The surface this antibody covers is a helix with an acidic edge, a hydrophobic patch where that helix meets neighboring strands, and a loop trailing from the helix's end. It belongs to a DUF2922 domain-containing protein from a Clostridiales bacterium.

The target sequence: MSDITERLAMVFNTNEGKTFTFNLEVPKPDLTTKEVEDNMNAFIDLNLGNKFSLSGIKSANVIVTTKKKLI

The starting antibody Fv: VH: EVQLQQSGPELVKPGASVKVSCKASGYNFLGAALYWVKQNHGESLEWIAYIFPLGGDTFYNQKFQGKATVTLDKSSSTAFMHLNSLTSEDSAVYYCARTRNYYDFWGQGTLVTVSA VL: QAVVTQESALTTSPGETVTLTCRSSTGAVLTVNNVNWVQEKPDHLFSGLIGVTNIRNPGVPARFSGSLTGDKAVLTITGAQTEDEAIYFCALNYDRHQVFGGGTKLTVL

The predicted pose of the binder on its target:
Amino acid sequence: MSDITERLAMVFNTNEGKTFTFNLEVPKPDLTTKEVEDNMNAFIDLNLGNKFSLSGIKSANVIVTTKKKLI
Amino acid sequence: EVQLQQSGPELVKPGASVKVSCKASGYNFLGAALYWVKQNHGESLEWIAYIFPLGGDTFYNQKFQGKATVTLDKSSSTAFMHLNSLTSEDSAVYYCARTRNYYDFWGQGTLVTVSA
Amino acid sequence: QAVVTQESALTTSPGETVTLTCRSSTGAVLTVNNVNWVQEKPDHLFSGLIGVTNIRNPGVPARFSGSLTGDKAVLTITGAQTEDEAIYFCALNYDRHQVFGGGTKLTVL
Repeated sequence: MSDITERLAMVFNTNEGKTFTFNLEVPKPDLTTKEVEDNMNAFIDLNLGNKFSLSGIKSANVIVTTKKKLI
Repeated sequence: EVQLQQSGPELVKPGASVKVSCKASGYNFLGAALYWVKQNHGESLEWIAYIFPLGGDTFYNQKFQGKATVTLDKSSSTAFMHLNSLTSEDSAVYYCARTRNYYDFWGQGTLVTVSA
Repeated sequence: QAVVTQESALTTSPGETVTLTCRSSTGAVLTVNNVNWVQEKPDHLFSGLIGVTNIRNPGVPARFSGSLTGDKAVLTITGAQTEDEAIYFCALNYDRHQVFGGGTKLTVL
């Protein structure tokens, strides 16, 4: 039987020239681009990149993982 | 119209707990973070925490870790702040505020009075 | 740890330009400090004026502007009005933490 999981990966550019990714469980099935963008902009404005200085949005993806149990 | 409606005043004894609510209306609750702020007797302001309703993520001022716990109920568009082990130093007005790049809308405040 | 300092009080007259300042104990106020300006009117009526250093909130009059000048953040009211009499707080972000200034009481006579 297959298990399916979904996570939202919010990827930011940083002033250090690297990326920073914040992951969260997908909060609802009808997630909109605007909801995600607004939250990512708030992360930037509050500089929530741990030790990185967030400089902008790079990408945001819903990542779906399917596990098929063989045993 | 954007509104943040906070629960009414609390009068409690030292050692008790209180739960302040902040009900949002007039906007997409998942689209903005909420802020909790304490206004002290001298009218100074202290940031307590952010909560991001989209994922439920919270970020605390270290001074309030262990004192405050922030939660939410997405179905009612309501955020909560629980204050435990109250002392007279916790007597203050507590605000929730919406932030999307800025603190644009504030709740009306909740007076918490801790008296022996 | 960081302390944010504002003038305790300022007095101006209707039509005058007044500037309120916001200083950081850690050094110059920078764009990364993401300065916010908040207005408190009587009976604890708070509203946001400016965020991200210089972006006015919707509905905020154009006479309010924010900038970084020298080592400090500045709120400028160009052509002050009697209704601008209020307490003004700045808030600076330091790596996830917000620190509020002590507030400036503006009197418009």

Numbering runs sequentially along each chain, not by an antibody scheme. All structures and binding outcomes here are computed predictions, and none has been measured.

At the start, heavy-chain Y50, F52 and F59 cover the target's hydrophobic F22, A42, F43, L46 and L48, while the light chain meets the helix's end and the loop. Each candidate is made from, and compared with, the best design so far, called the parent.

Incorporating heavy-chain L54T and R100K is predicted to reduce affinity. In the parent, L54 rests against target P27 and N39, and R100 forms a salt bridge with target D38. Threonine is shorter and more polar, while lysine keeps the charge in a different shape. The candidate has no reliable modelled position, so the cause stays open.

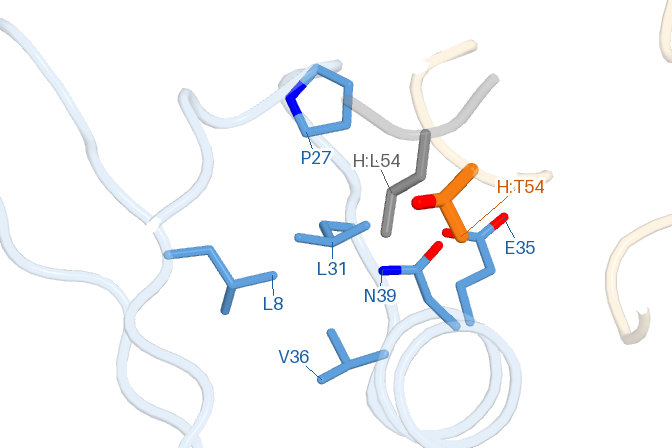
Heavy-chain L54T near target P27, L31 and N39, with the old side chain gray, the new one orange and target residues blue. These views use one predicted model apiece and draw its polar contacts as dashes; the text counts only contacts that most of the models share.

With heavy-chain Y50H, F52E and R100S, the antibody is expected to rank below the parent as a binder. Y50 touches target L46, and F52 lies against target A42, F43, L46 and L48. The new arrangement is uncertain, but burying a glutamate in that oily patch would plausibly be costly. Serine also cannot replace the salt bridge to target D38.

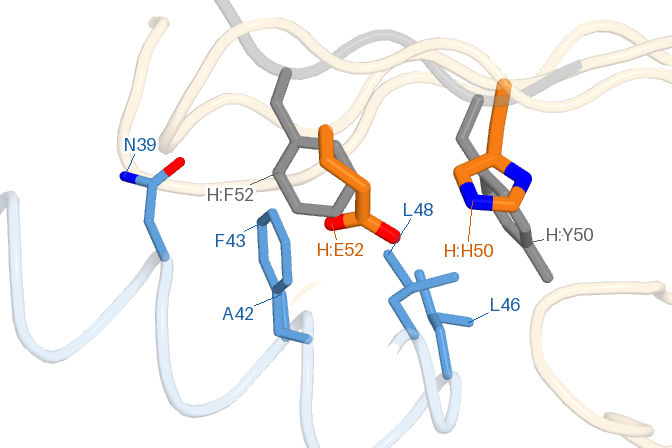
Heavy-chain F52E and Y50H, laid onto the parent's pose, beside target A42, F43, L46 and L48.

If the binder takes on heavy-chain F52M and light-chain V52I, its predicted engagement is impaired. Methionine trades a rigid ring on the hydrophobic patch for a flexible chain, and isoleucine enlarges a residue that only grazes target D45. The lost ring is a reasonable suspect, though no dependable structure supports that guess.

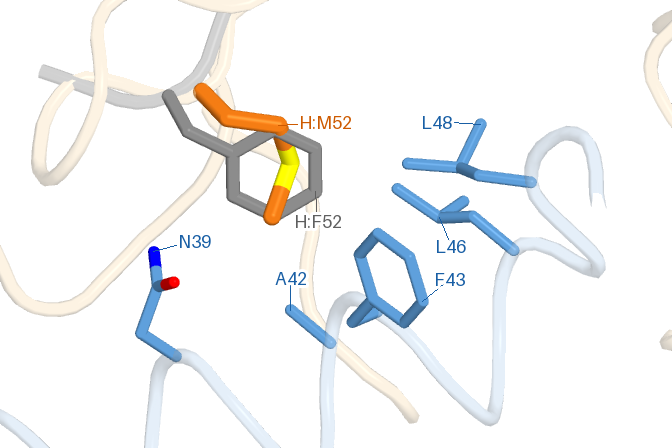
Heavy-chain F52M among target A42, F43, L46 and L48.

The bottom line on heavy-chain L54F is poorer predicted binding. This change stands alone, so hydrophobicity seems insufficient at this position. The candidate cannot be placed with confidence, but a broad ring may fit beside target P27 and N39 less well than branched leucine.

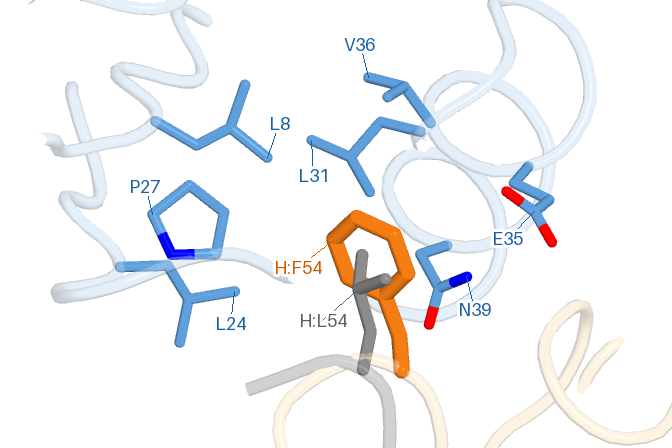
Heavy-chain L54F with target L24, P27, L31 and N39.

The modelled effect of heavy-chain F59H and R100Q is reduced engagement relative to the parent. Histidine puts a more polar ring where F59 meets target F22 and L48, and glutamine removes the charge facing target D38. The new contacts are unresolved, and this pair cannot tell us which change matters.

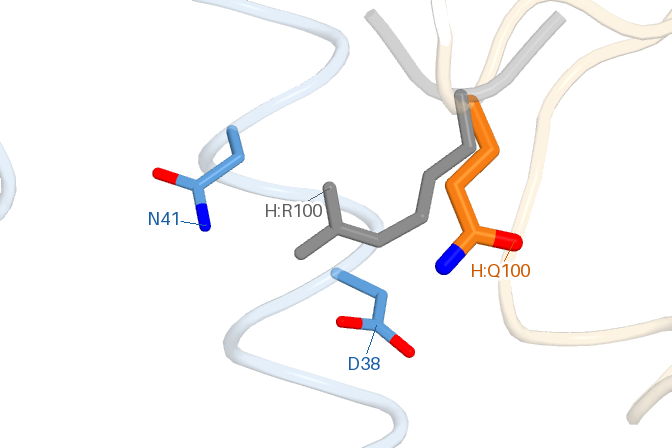
Heavy-chain R100Q beside target D38 and N41.

Incorporating heavy-chain N28K and L54T is expected to lower affinity. N28 hydrogen-bonds to target E35 in the parent. Lysine could in principle pair with that acid, but no trustworthy pose shows it doing so, and threonine again shortens the side chain beside target P27.

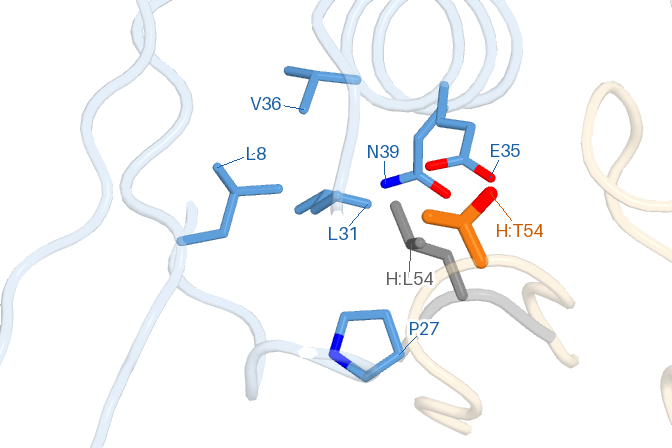
Heavy-chain L54T with target P27, E35 and N39.

With heavy-chain L54Q and light-chain V32Y, predicted binding ranks below the parent's. Glutamine makes the leucine site polar, while tyrosine adds bulk where valine just brushes target S53. Either could interfere, and the binding geometry is too uncertain to choose between them.

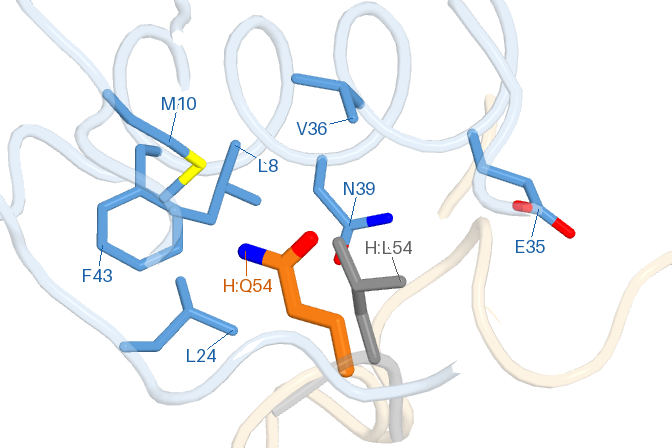
Heavy-chain L54Q, laid onto the parent's pose, near target L8, L24, E35 and N39.

If the binder takes on heavy-chain L54Y and N101H, engagement is predicted to suffer. N101 has no consistent target contact in the parent. Tyrosine may share phenylalanine's apparent difficulty at position 54, though the second change and an unsettled pose leave that unproven.

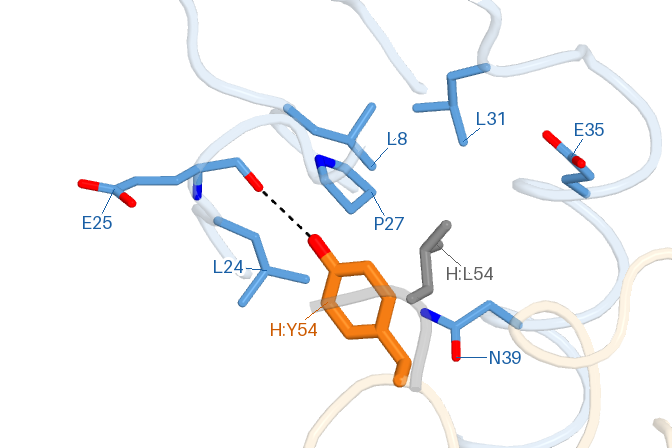
Heavy-chain L54Y beside target L24, P27, L31 and N39.

For heavy-chain Y50L and light-chain R96T, the bottom line is weaker computed binding. Y50 leans on target L46 and R96 on target L48. Both replacements are smaller, but without a credible model of the complex, contacts cannot explain the result.

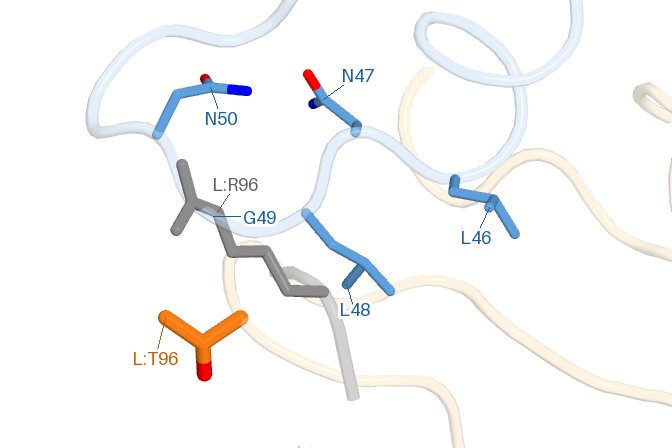
Light-chain R96T along target L46, N47, L48 and N50.

The predicted effect of heavy-chain Y102R with light-chain N93S and D95N is improved engagement. Y102 had no steady partner, whereas R102 forms a salt bridge and a backbone hydrogen bond with target D45. Light-chain N95 settles against target N50 and hydrogen-bonds to its backbone, where aspartate only skimmed the loop. S93 gives up asparagine's bond to the backbone of target L46. The gains plausibly outweigh that loss, though none is isolated. All three changes pass into the new parent.

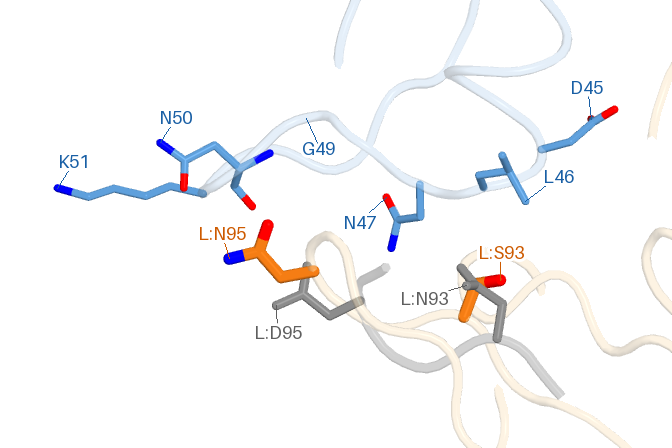
Light-chain D95N and N93S beside target L46, N47, N50 and K51.

Incorporating heavy-chain N28D with light-chain S93G and R96I is predicted to cut affinity sharply. In the parent, R96 hydrogen-bonds to the backbone of target N47 and L48 and lies along L48 and N50. Isoleucine offers no side-chain hydrogen bonds, glycine may loosen the antibody loop, and aspartate could repel target E35. These remain inferences, since the candidate finds no clear binding position.

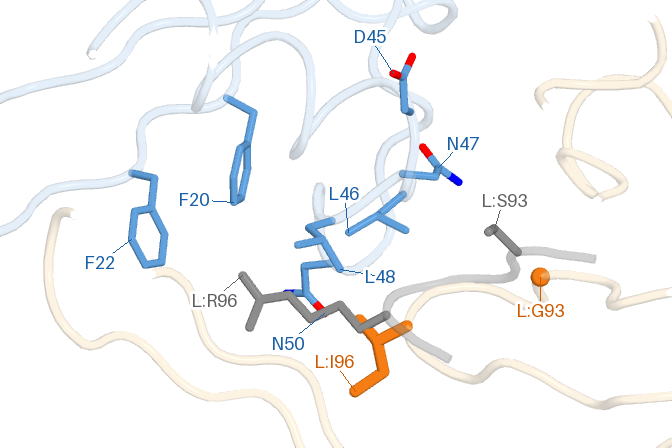
Light-chain R96I and S93G near target L46, N47, L48 and N50.

With light-chain N34M and Y94K, the antibody ranks far below the parent in predicted binding. N34 hydrogen-bonds to the backbone of target I44 and D45, near the helix's end, while Y94 makes no lasting contact. Methionine cannot supply those bonds, which suggests an explanation, although the pose is unreliable and lysine may contribute.

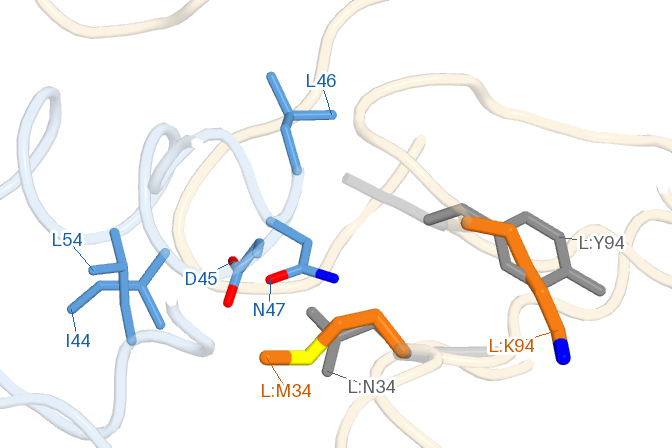
Light-chain N34M and Y94K with target I44, D45 and N47.

If the binder takes on heavy-chain R100Q alone, its engagement is expected to be enhanced. Arginine pairs with target D38 but also sits close to the positive target K34. Glutamine hydrogen-bonds to D38, presumably without that repulsion. Elsewhere, light-chain S93 and N95 gain hydrogen bonds to target N47 and the K51 backbone, respectively. The change is carried forward. Its earlier setback came alongside heavy-chain F59H and in a different parent, and either difference could matter.

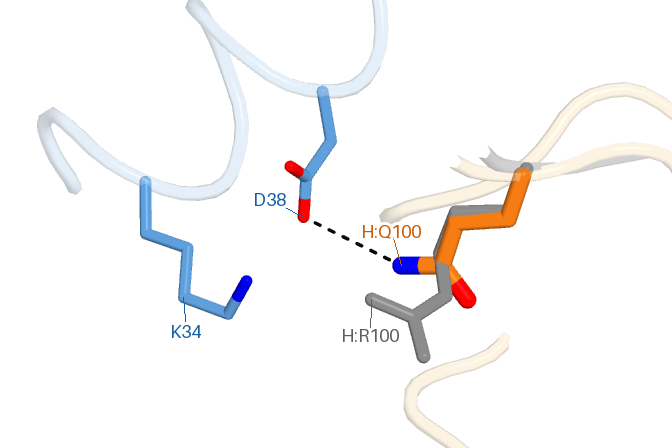
Heavy-chain R100Q with target K34 and D38.

The bottom line on heavy-chain L30R and Y50S is about the same predicted binding. L30 rests on target K28, whereas R30 hydrogen-bonds to the backbone of target K28, P29 and D30 and forms a salt bridge with E35. However, serine loses most of tyrosine's contact with target L46 and L48, and heavy-chain R102 loses its salt bridge to target D45. Gains and losses may cancel, and the parent stays.

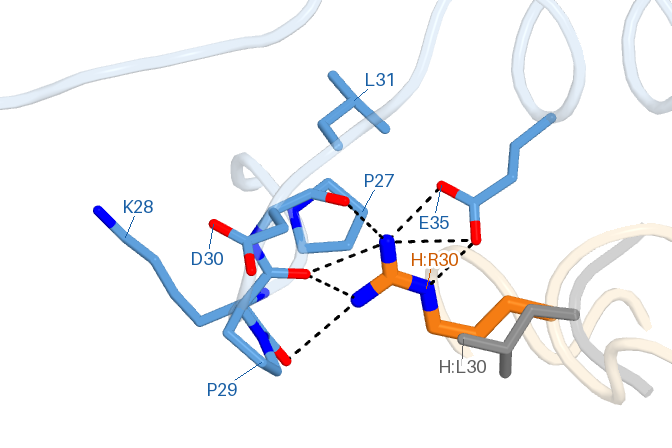
Heavy-chain L30R beside target K28, P29, D30 and E35.

The computed effect of heavy-chain Y103H and light-chain S93N is better engagement than the parent's. Restoring asparagine adds a hydrogen bond to the backbone of target D45 while keeping contacts with L46 and N47. Its longer reach may help, but histidine could act indirectly, even though neither residue at 103 steadily touches the target. Heavy-chain F52 slips off target L46, and light-chain N95 loses its bond to the target N50 backbone. Both changes are kept.

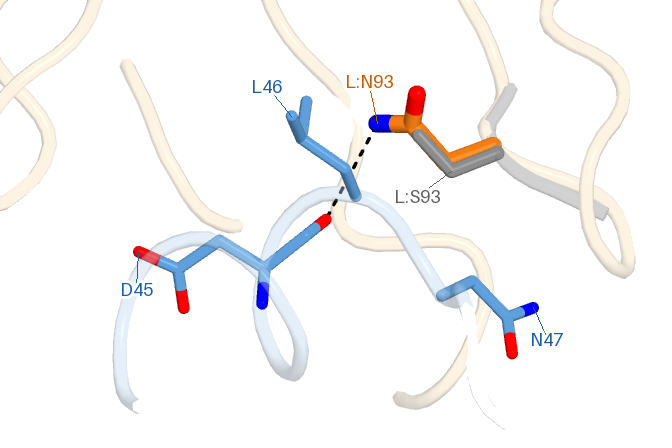
Light-chain S93N next to target D45, L46 and N47.

Incorporating heavy-chain A33Y with light-chain V32Q and R96T is predicted to leave affinity about level. Tyrosine presses against target A42 and L46, which alanine hardly reached, while glutamine loses valine's contact with target S53. Threonine still touches target L48, but the hydrogen bonds shift from the backbone of N47 and L48 to that of L46 and N47. With other contacts coming and going, this looks like an even trade, and the parent is retained.

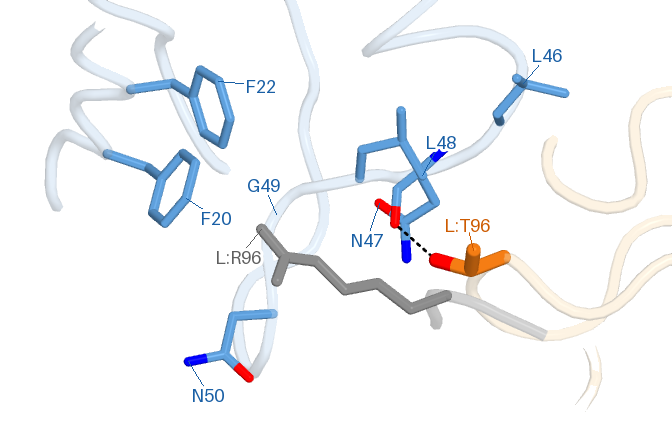
Light-chain R96T with target L46, N47, L48 and N50.

With heavy-chain L54Y alone, the antibody is modelled to bind far less well than the parent. Tyrosine keeps leucine's contacts with target P27 and N39 but exchanges L31 for L8 and E35. Heavy-chain N101 also loses a hydrogen bond to target D38, although some contacts return elsewhere. These shifts do not readily explain so large a drop, but they fit the idea that a ring is the wrong shape here. The change is discarded.

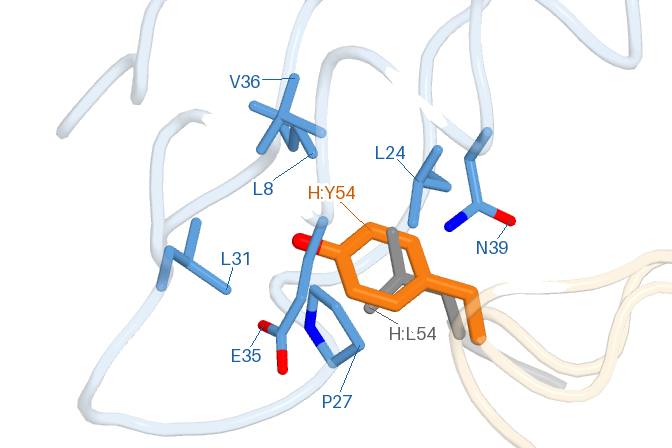
Heavy-chain L54Y among target L8, P27, L31, E35 and N39.

The best design overall carries heavy-chain R100Q, Y102R and Y103H and light-chain D95N, with light-chain N93 restored. It is predicted to bind far better than the start, and its interface is modelled with confidence.

Its sequence: VH: EVQLQQSGPELVKPGASVKVSCKASGYNFLGAALYWVKQNHGESLEWIAYIFPLGGDTFYNQKFQGKATVTLDKSSSTAFMHLNSLTSEDSAVYYCARTQNRHDFWGQGTLVTVSA VL: QAVVTQESALTTSPGETVTLTCRSSTGAVLTVNNVNWVQEKPDHLFSGLIGVTNIRNPGVPARFSGSLTGDKAVLTITGAQTEDEAIYFCALNYNRHQVFGGGTKLTVL

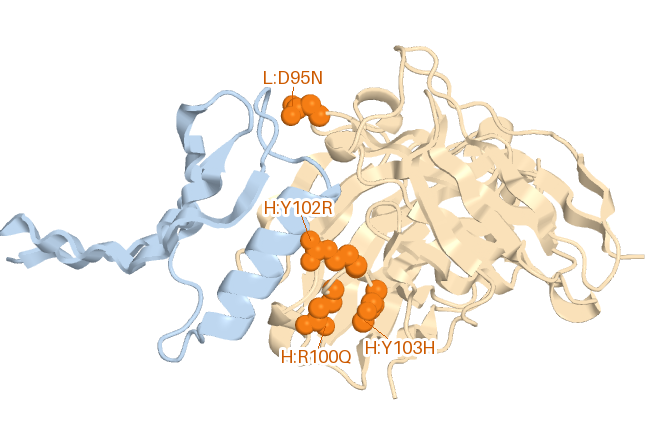
The whole final complex, with the target pale blue, the binder pale orange and side chains that differ from the start as orange spheres.

The predictions favor a hydrophobic center, with heavy-chain Y50, F52 and F59 laying aromatic rings over target F22, F43, L46 and L48. Beside it, they favor leucine at heavy-chain 54, against target P27, L31 and N39.

Along the acidic helix, the preferred side chain seems to depend on each acid's neighbors. Target D45 takes an arginine at heavy-chain 102, while target D38, with K34 nearby, is better served by a neutral glutamine at heavy-chain 100. For the target backbone from I44 to F52, the predictions favor hydrogen bonds from asparagines at light-chain 34, 93 and 95, supported by light-chain R96, though that evidence comes from combined changes.

The clearest things to avoid are an aromatic ring at heavy-chain 54 and arginine at heavy-chain 100. More tentatively, the predictions argue against polar replacements at heavy-chain 52, 54 and 59, and against nonpolar ones at light-chain 34 and 96, where the target offers backbone to hydrogen-bond with.